Researcher: The target is a HicA family toxin from Dehalococcoidia, the toxin half of a type II toxin-antitoxin system. Every structure and every binding effect we discuss is computed; none has been measured.
Target sequence: MTDERLIRKFLNDKTHITIDDCDRILASCGYYLKKSSGSHRGYHHKGFQPITIVQSKKTKYVKIPYVNRIIKNLRLEE
Starting binder, an 83-residue minibinder: GYRTYRFKKDGIWVKIRVEEDDDGNAEVSIRSNNEEIRNNFDMLDQVADAAAVVLDDDDDDDGDDEDEVKFIYEDYVDALQED

Computed backbone of the complex, before any changes:
């Protein structure tokens, strides 16, 4: 079960989403980190499209377009 | 201007064209010998998102757009073969 507080963070606090937040919410929905190279992380879930996120070198926070991709692909807004 | 990327993995090739429109948005088109890649609009959207981030990033040479697009492409090829 996905943590409701974590979902709210993705929806309401998009500028403060960390890689750990992404790992947690994706894992709760059946995705696993299949590969990573440098700042790139590829998450897979059999039968679903893969999700890629990139960690910025300037900040620990994931950039908004990647956060929005997760929200859309996991249907967090219902 | 526009940018073109060519990758090949496991016999699947792709030619990806990224063009910036007047508003700074990335327009992406994909050609491939693989129908599932050529028709994958989710992959196209992810490439467009990555290109938009790279184009807006003021970190000059750290933003290697080819590496980001290549990572996405290879990930989709790998997903095809997870049957």
How does the starting design sit on the target?

Modeller: Mostly through two helices and the loops beside them. In helix 2, the binder's D42, D45, Q46 and D49 gather around the target's R69, while V53 rests against the target's K63, P65 and Y66. In helix 3, F71 is the main hydrophobic contact, touching the target's K35, S36, S37, H40, R41, G42 and T52. Y76 sits on the target's Q49 and P50, and D78 forms a salt bridge with the target's K35. The pattern is an acidic binder facing a target surface rich in lysine and arginine, with a few hydrophobic contacts between the charges.

Researcher: Trial 1 makes two substitutions, V53F in helix 2 and D57Y in the loop after it. What do they do?

Modeller: Together they are predicted to weaken binding, so the starting design remains the working design. V53 touches the target's K63, P65 and Y66, but F53 keeps only P65. D57 has a salt bridge with the target's K63; Y57 just grazes Y66. Losing a negative charge beside a lysine probably hurts, though the pair can't be split.

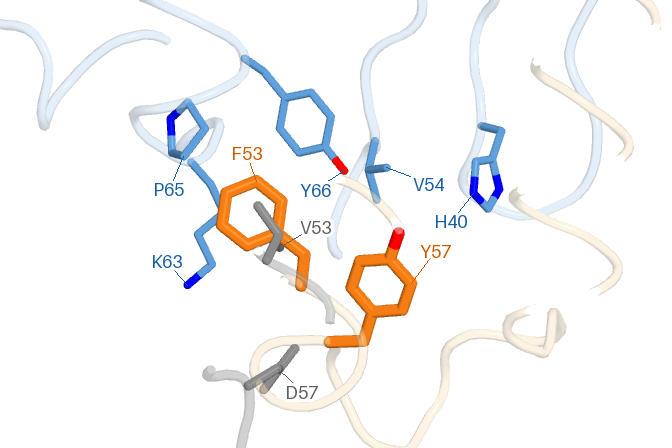
Close-up of V53F and D57Y, with the old side chains in gray, the new ones in orange and the target's H40, V54, K63, P65 and Y66 in blue. These views use one predicted model apiece and draw its polar contacts as dashes; only those that persist from model to model count as bonds in the text.

Researcher: Trial 2 combines D64E, in a loop, with Y76F, in helix 3. How does that compare?

Modeller: Predicted affinity is about the same, and neither substitution is carried forward. Residue 64 has no lasting contact with the target as either acid. F76 stays against the target's Q49 and P50 but loses the H-bond to P50's backbone, since phenylalanine has no hydroxyl. In this background, that loss seems to cost little.

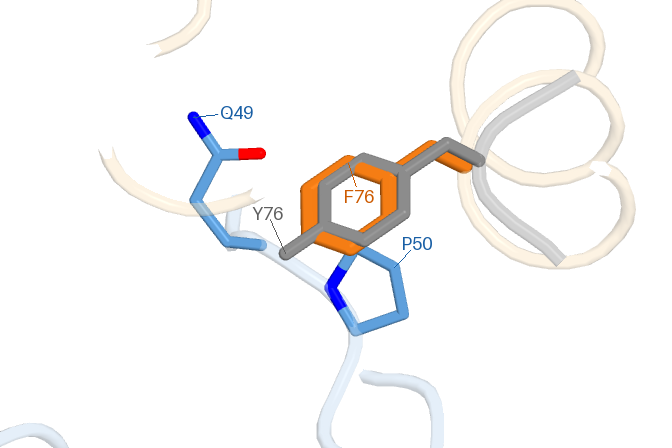
Close-up of Y76F beside the target's Q49 and P50.

Researcher: Trial 3 pairs D49A in helix 2 with E82D in the C-terminal loop. What is the effect?

Modeller: The predicted effect is positive, and both substitutions enter the working design. D49 has a salt bridge with the target's R69; A49 instead touches P65 and R69. Nearby, D45 gains a salt bridge with R69, and D42 adds a backbone H-bond to R69 and an H-bond to N73. D82 keeps the salt bridge with the target's K34 and gains an H-bond to H44. Perhaps the small alanine leaves R69 to the neighbouring acids, but this trial alone can't say which substitution helps.

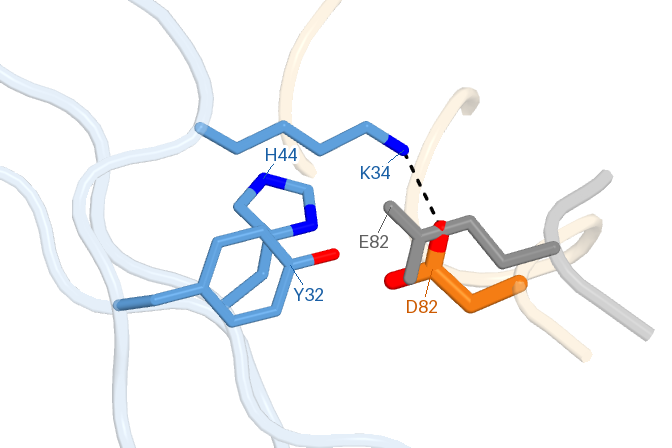
Close-up of E82D with the target's Y32, K34 and H44.

Researcher: Trial 4 tests D45E in helix 2 and D67S in helix 3 on that new working design. Where does it land?

Modeller: Lower in predicted affinity, so neither is kept. E45 holds the same salt bridges as D45, to the target's R69 and K72. D67 lies close to the target's H40, whereas S67 has no steady contact. Elsewhere, D42 loses its H-bond to the target's N73, and Y76 loses one to R69. Those losses may contribute, but the contacts don't settle which substitution is responsible.

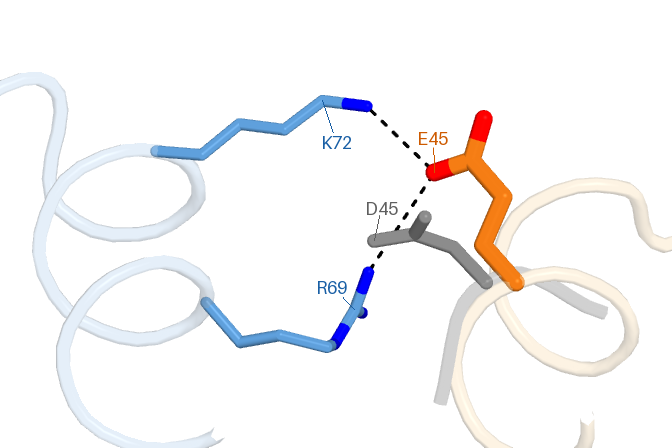
Close-up of D45E with the target's R69 and K72.

Researcher: Trial 5 makes Y76F again, this time alone and on the current working design. Does the background matter?

Modeller: It appears to: here the substitution is predicted to weaken binding by a large margin, and Y76 stays. F76 still touches the target's Q49 and P50, but the H-bonds Y76 makes to P50's backbone and to R69 are gone. Q46 gains an H-bond to P50's backbone while losing its H-bond to R69 and its contact with T52, and D42 loses its backbone H-bond to R69. The likely reason is the missing hydroxyl, which seems to matter more in this background than in the starting one.

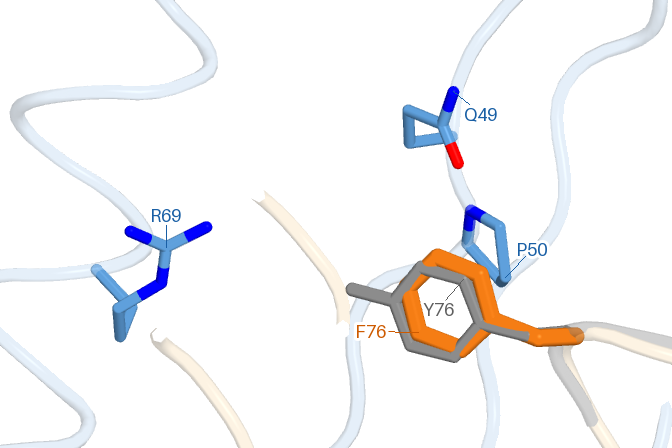
Close-up of Y76F with the target's Q49, P50 and R69.

Researcher: Trial 6 changes two aromatic residues of helix 3, through F71W and Y76M. What follows?

Modeller: A large drop in predicted affinity, and the working design is unchanged. F71 touches the target from K35 through G42 and at T52, and Y76 covers Q49 and P50 with H-bonds to P50's backbone and R69. With both replaced, the model finds no reliable placement for the binder, so there are no new contacts to compare. Tryptophan's extra bulk and methionine's lack of a hydroxyl are both plausible causes, and the trial can't separate them.

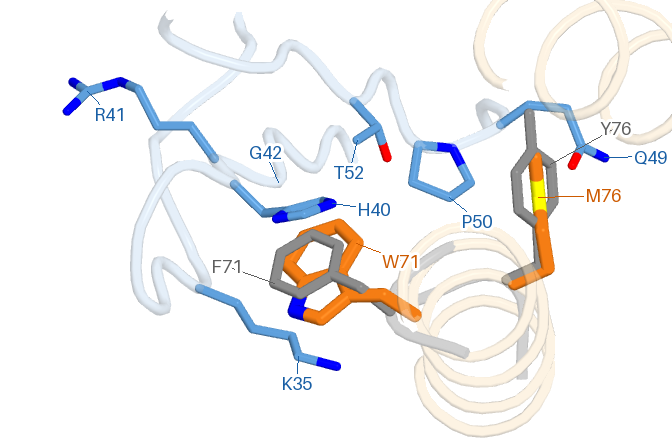
Close-up of F71W and Y76M with the target's K35, H40, R41, G42, Q49, P50 and T52.

Researcher: Trial 7 pairs D42Y in helix 2 with F71W in helix 3. How does it fare?

Modeller: The predicted effect is negative, so D42 and F71 both remain. D42 has a salt bridge and a backbone H-bond to the target's R69, plus an H-bond to N73; Y42 only touches Q49 and N73. W71 keeps most of phenylalanine's contacts but misses the target's S36 and S37. D45 also loses its salt bridge with K72. Removing a negative charge beside an arginine probably costs binding, although W71 may share the blame.

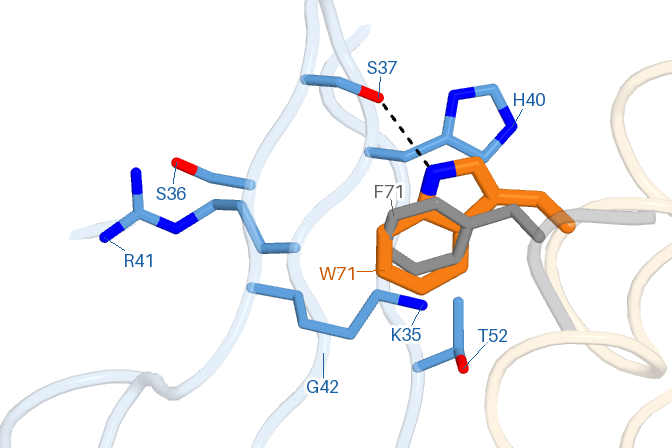
Close-up of F71W with the target's K35, S36, S37, H40, R41, G42 and T52.

Researcher: Trial 8 combines A50K in helix 2 with D78L in helix 3. What is predicted?

Modeller: Much weaker binding, and neither substitution is carried forward. Residue 50 only brushes the target's Y66, as alanine or as lysine. D78 has a salt bridge with the target's K35, while L78 makes just slight contact with H44. A49 also loses touch with P65, and I72 with T52. The lost charge pair at 78 is a likely contributor, since leucine can't replace it, but A50K isn't cleared.

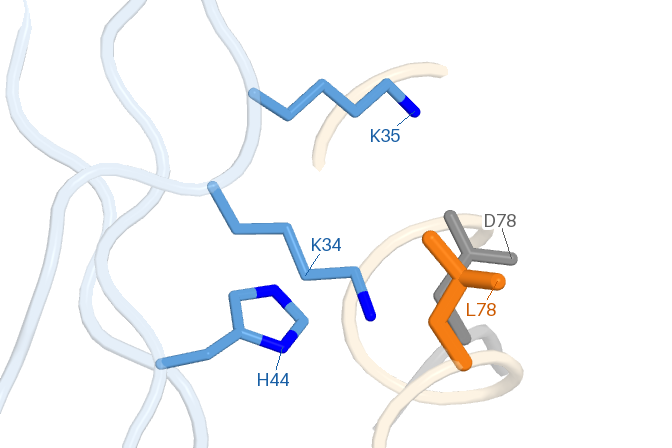
Close-up of D78L with the target's K34, K35 and H44.

Researcher: Trial 9 makes V53T in helix 2 alongside Y76F in helix 3. What comes of that?

Modeller: Predicted affinity is far lower, and the working design stands. T53 keeps valine's contacts with the target's K63 and Y66 but gives up P65. F76 again sits on Q49 and P50 without tyrosine's H-bonds. Since Y76F alone gives a large loss in this same background, it may account for most of the result; threonine's share is unknown.

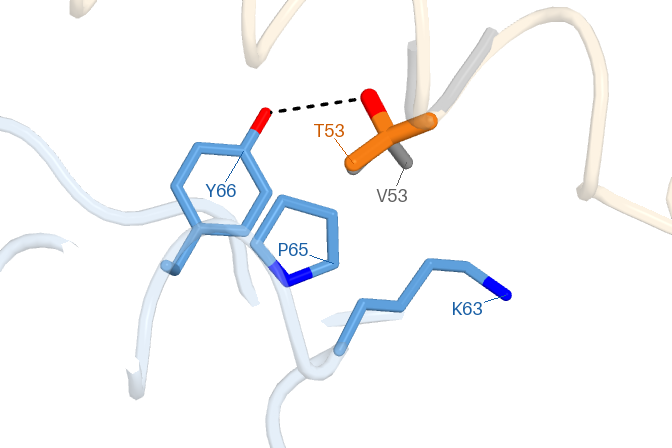
Close-up of V53T with the target's K63, P65 and Y66.

Researcher: Trial 10 tries N40D, in the loop before helix 2, with D67E in helix 3. Is the interface affected?

Modeller: Severely, by the prediction: binding is far weaker, and N40 and D67 stay. N40 has an H-bond to the target's Q49, and D67 lies close to H40. With the two substitutions, no dependable binding pose emerges, so the contacts can't explain the loss. Aspartate does lack asparagine's amide group, but whether that matters here is open.

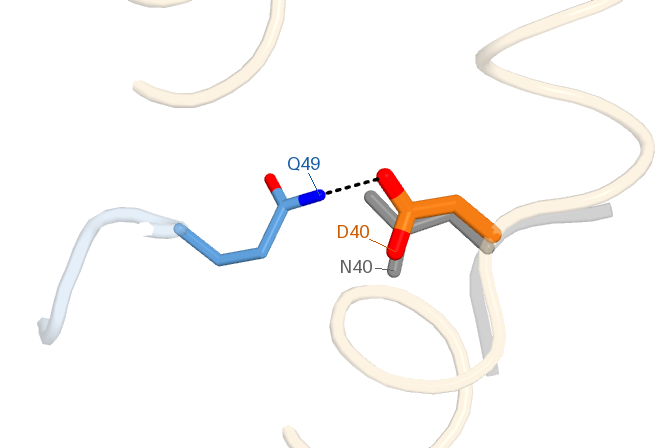
Close-up of N40D with the target's Q49.

Researcher: Trial 11 joins A52K in helix 2 to D78G in helix 3. What is the result?

Modeller: Another large predicted loss, with nothing carried forward. A52 lies near the target's P65 with little contact, and D78 holds its salt bridge with K35. The substituted binder has no trustworthy pose, so its contacts are unknown. Glycine has no side chain to offer K35, and lysine adds positive charge against an already positive target; either could plausibly hurt.

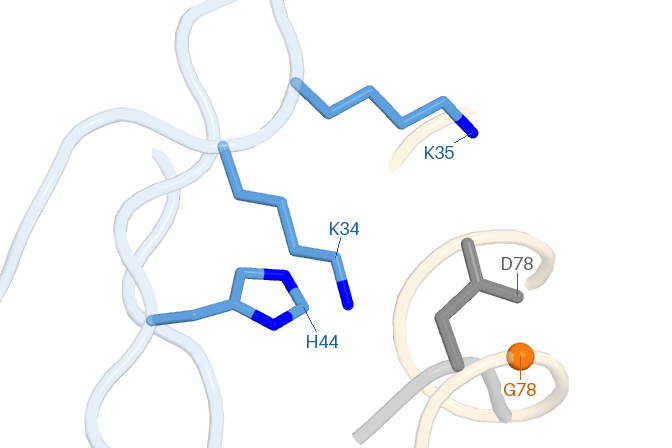
Close-up of D78G with the target's K34, K35 and H44.

Researcher: Trial 12 makes a single substitution, A49D, which returns helix 2 to its starting residue there. What does that show?

Modeller: It is predicted to weaken binding, so A49 stays. D49 regains a salt bridge with the target's R69 but loses contact with P65. In exchange, D45 gives up its salt bridge with R69, and D42 loses its backbone H-bond to R69 and its H-bond to N73. A further acid at R69 seems redundant when D42 and D45 already serve it. Because this substitution stands alone, it supports alanine at 49 directly, while the value of E82D remains unresolved.

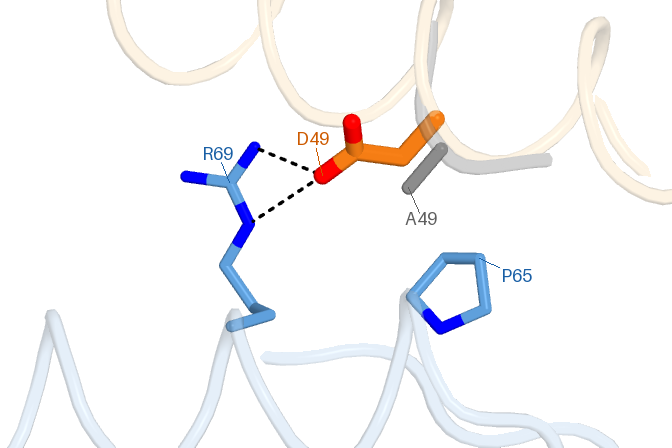
Close-up of A49D with the target's P65 and R69.

Researcher: Trial 13 pairs D42A in helix 2 with D83E at the C-terminus. How does the prediction move?

Modeller: Sharply downward, and both aspartates are retained. D42 bonds to the target's R69 and N73 and touches Q49; A42 keeps only the Q49 contact. D83's backbone H-bond to the target's K46 fades to a light touch with glutamate. Alanine can't supply the negative charge R69 meets at 42, a probable cause that fits the result with tyrosine there, though neither trial isolates the position.

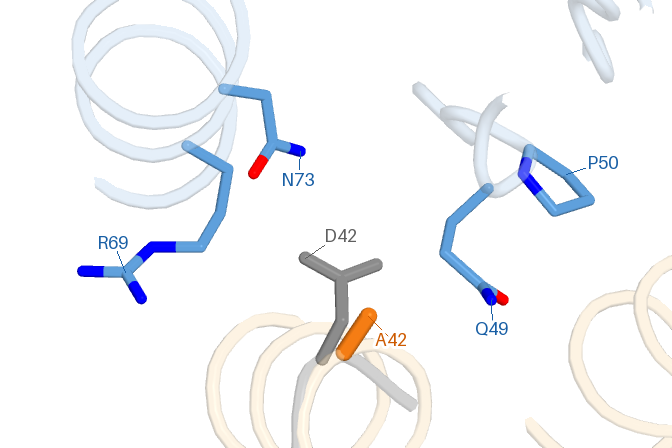
Close-up of D42A with the target's Q49, P50, R69 and N73.

Researcher: Trial 14 is E68S alone, in helix 3. What happens to binding?

Modeller: Predicted affinity is higher, and S68 joins the working design. E68 touches the target's H40 and has an H-bond to Y66. S68 gives up Y66 but keeps H40 and adds an H-bond to it. Q46 and Y76 each lose an H-bond to R69, so the gain isn't a matter of more bonds everywhere. A small polar side chain may simply suit H40 better.

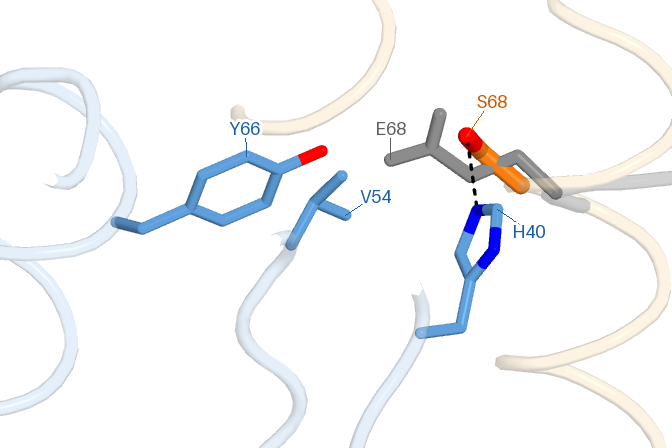
Close-up of E68S with the target's H40, V54 and Y66.

Researcher: Trial 15 tests Y76W alone in helix 3. Can a larger aromatic residue serve there?

Modeller: Not as well, by this prediction: affinity is lower, and Y76 remains. W76 still covers the target's Q49 and P50 but loses the H-bond to P50's backbone. Q46 picks up an H-bond to that backbone, yet drops its contacts with T52 and R69. Aromatic surface alone seems insufficient in this background; tyrosine also brings a hydroxyl.

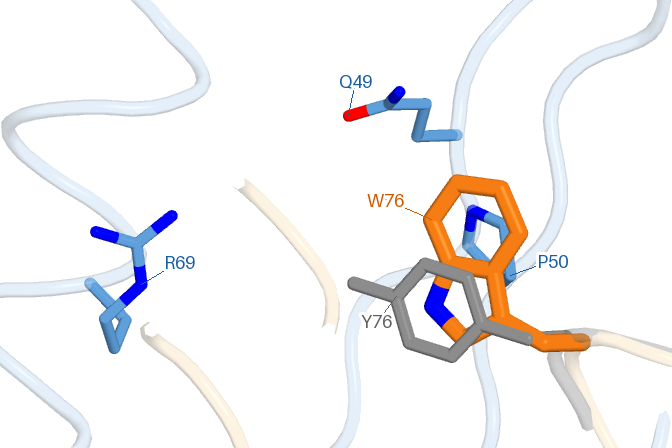
Close-up of Y76W with the target's Q49, P50 and R69.

Researcher: Trial 16 lengthens two acids, through D61E in a loop and D78E in helix 3. Does the extra length change anything?

Modeller: Hardly: predicted affinity is about the same, and neither substitution is adopted. E61 makes only slight contact with the target's S56 and K57, losing D61's H-bond to K57's backbone. E78 keeps the salt bridge with K35, and D75 gains one, while D82 loses its H-bond to H44. At 78, the negative charge probably matters more than the side chain's exact length.

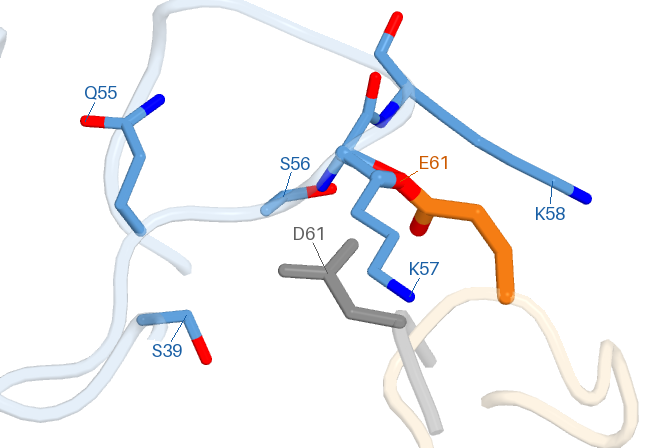
Close-up of D61E with the target's S39, Q55, S56, K57 and K58.

Researcher: Trial 17 combines V53A in helix 2 with D67E in helix 3. What does the pair do?

Modeller: It is predicted to strengthen binding, and both substitutions enter the working design. A53 keeps the target's K63 and Y66 but no longer touches P65. E67 makes firm contact with H40, which D67 only skims, perhaps because glutamate is longer. D58 also gains a backbone H-bond to the target's K58. The two substitutions' contributions can't be separated.

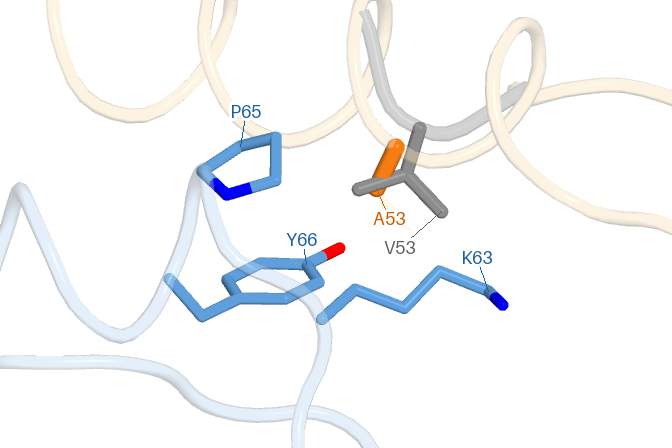
Close-up of V53A with the target's K63, P65 and Y66.

Researcher: Trial 18 makes D75H and Y76F, neighbours in helix 3. What is the outcome?

Modeller: The predicted effect is negative, so D75 and Y76 are kept. D75 touches the target's K35 and H44, with an H-bond to H44. H75 stays near K35 and gains H-bonds to T52 and to Y43's backbone, but leaves H44. F76 keeps P50 while losing Q49 and the H-bond to P50's backbone. Swapping an acid for histidine beside K35 may hurt despite the new contacts, though Y76F could explain the loss too.

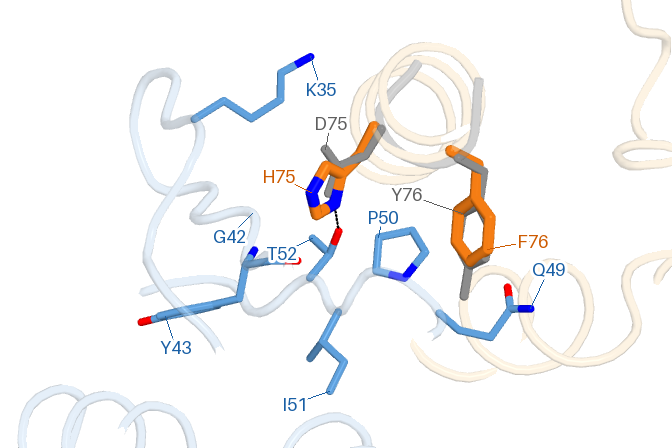
Close-up of D75H and Y76F with the target's K35, G42, Y43, Q49, P50, I51 and T52.

Researcher: Which design is the best overall?

Modeller: The one set by trial 17, which carries D49A, V53A, D67E, E68S and E82D. Its predicted affinity is far higher than the starting design's, and its modelled interface is confident.
Final sequence: GYRTYRFKKDGIWVKIRVEEDDDGNAEVSIRSNNEEIRNNFDMLDQVAAAAAAVLDDDDDDDGDDEESVKFIYEDYVDALQDD

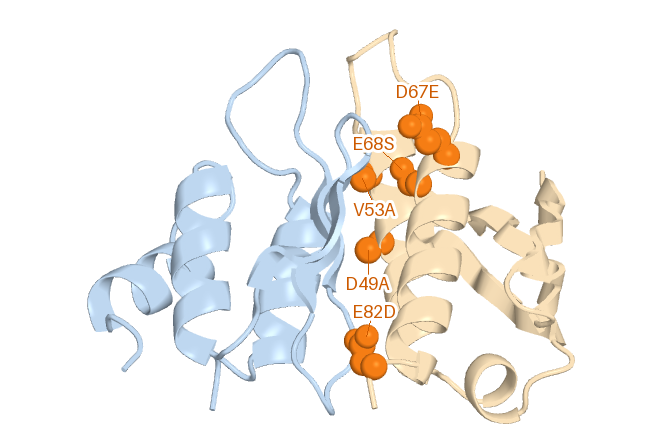
The whole final complex, with the target in pale blue, the binder in pale orange and the side chains that differ from the start as orange spheres.

Researcher: What, then, does this target want from a binder?

Modeller: The predictions favor negative charge placed against its basic residues. In helix 2, that means acids at 42 and 45 for the target's R69, with K72 also in reach of 45. Losing the acid at 42 goes with weaker predicted binding in both trials, each time beside another substitution. In helix 3, position 78 needs an acid for K35: glutamate does about as well as aspartate, while leucine and glycine appear only in pairs that lose heavily. D75 and D82 extend this pattern towards H44 and K34, with less direct evidence.

More acid isn't always better. Position 49 favors small alanine over aspartate, and 68 favors serine over glutamate; both rest on single substitutions. Alanine at 53 and glutamate at 67 come from one improving pair, so their separate worth is uncertain. Phenylalanine and threonine at 53 appear only in losing pairs.

The aromatic positions look particular. F71 spans the target's K35 to G42 and T52, and both trials with tryptophan there lose, though never in isolation. At 76, tyrosine is the safest choice: phenylalanine is neutral in the starting background but costly later, and tryptophan is also worse. What to avoid, then, is dropping the acids that face R69 and K35, or trading away tyrosine's hydroxyl near P50. Adding lysine at 50 or 52 is also suspect, but both trials change D78 as well, so that caution remains tentative.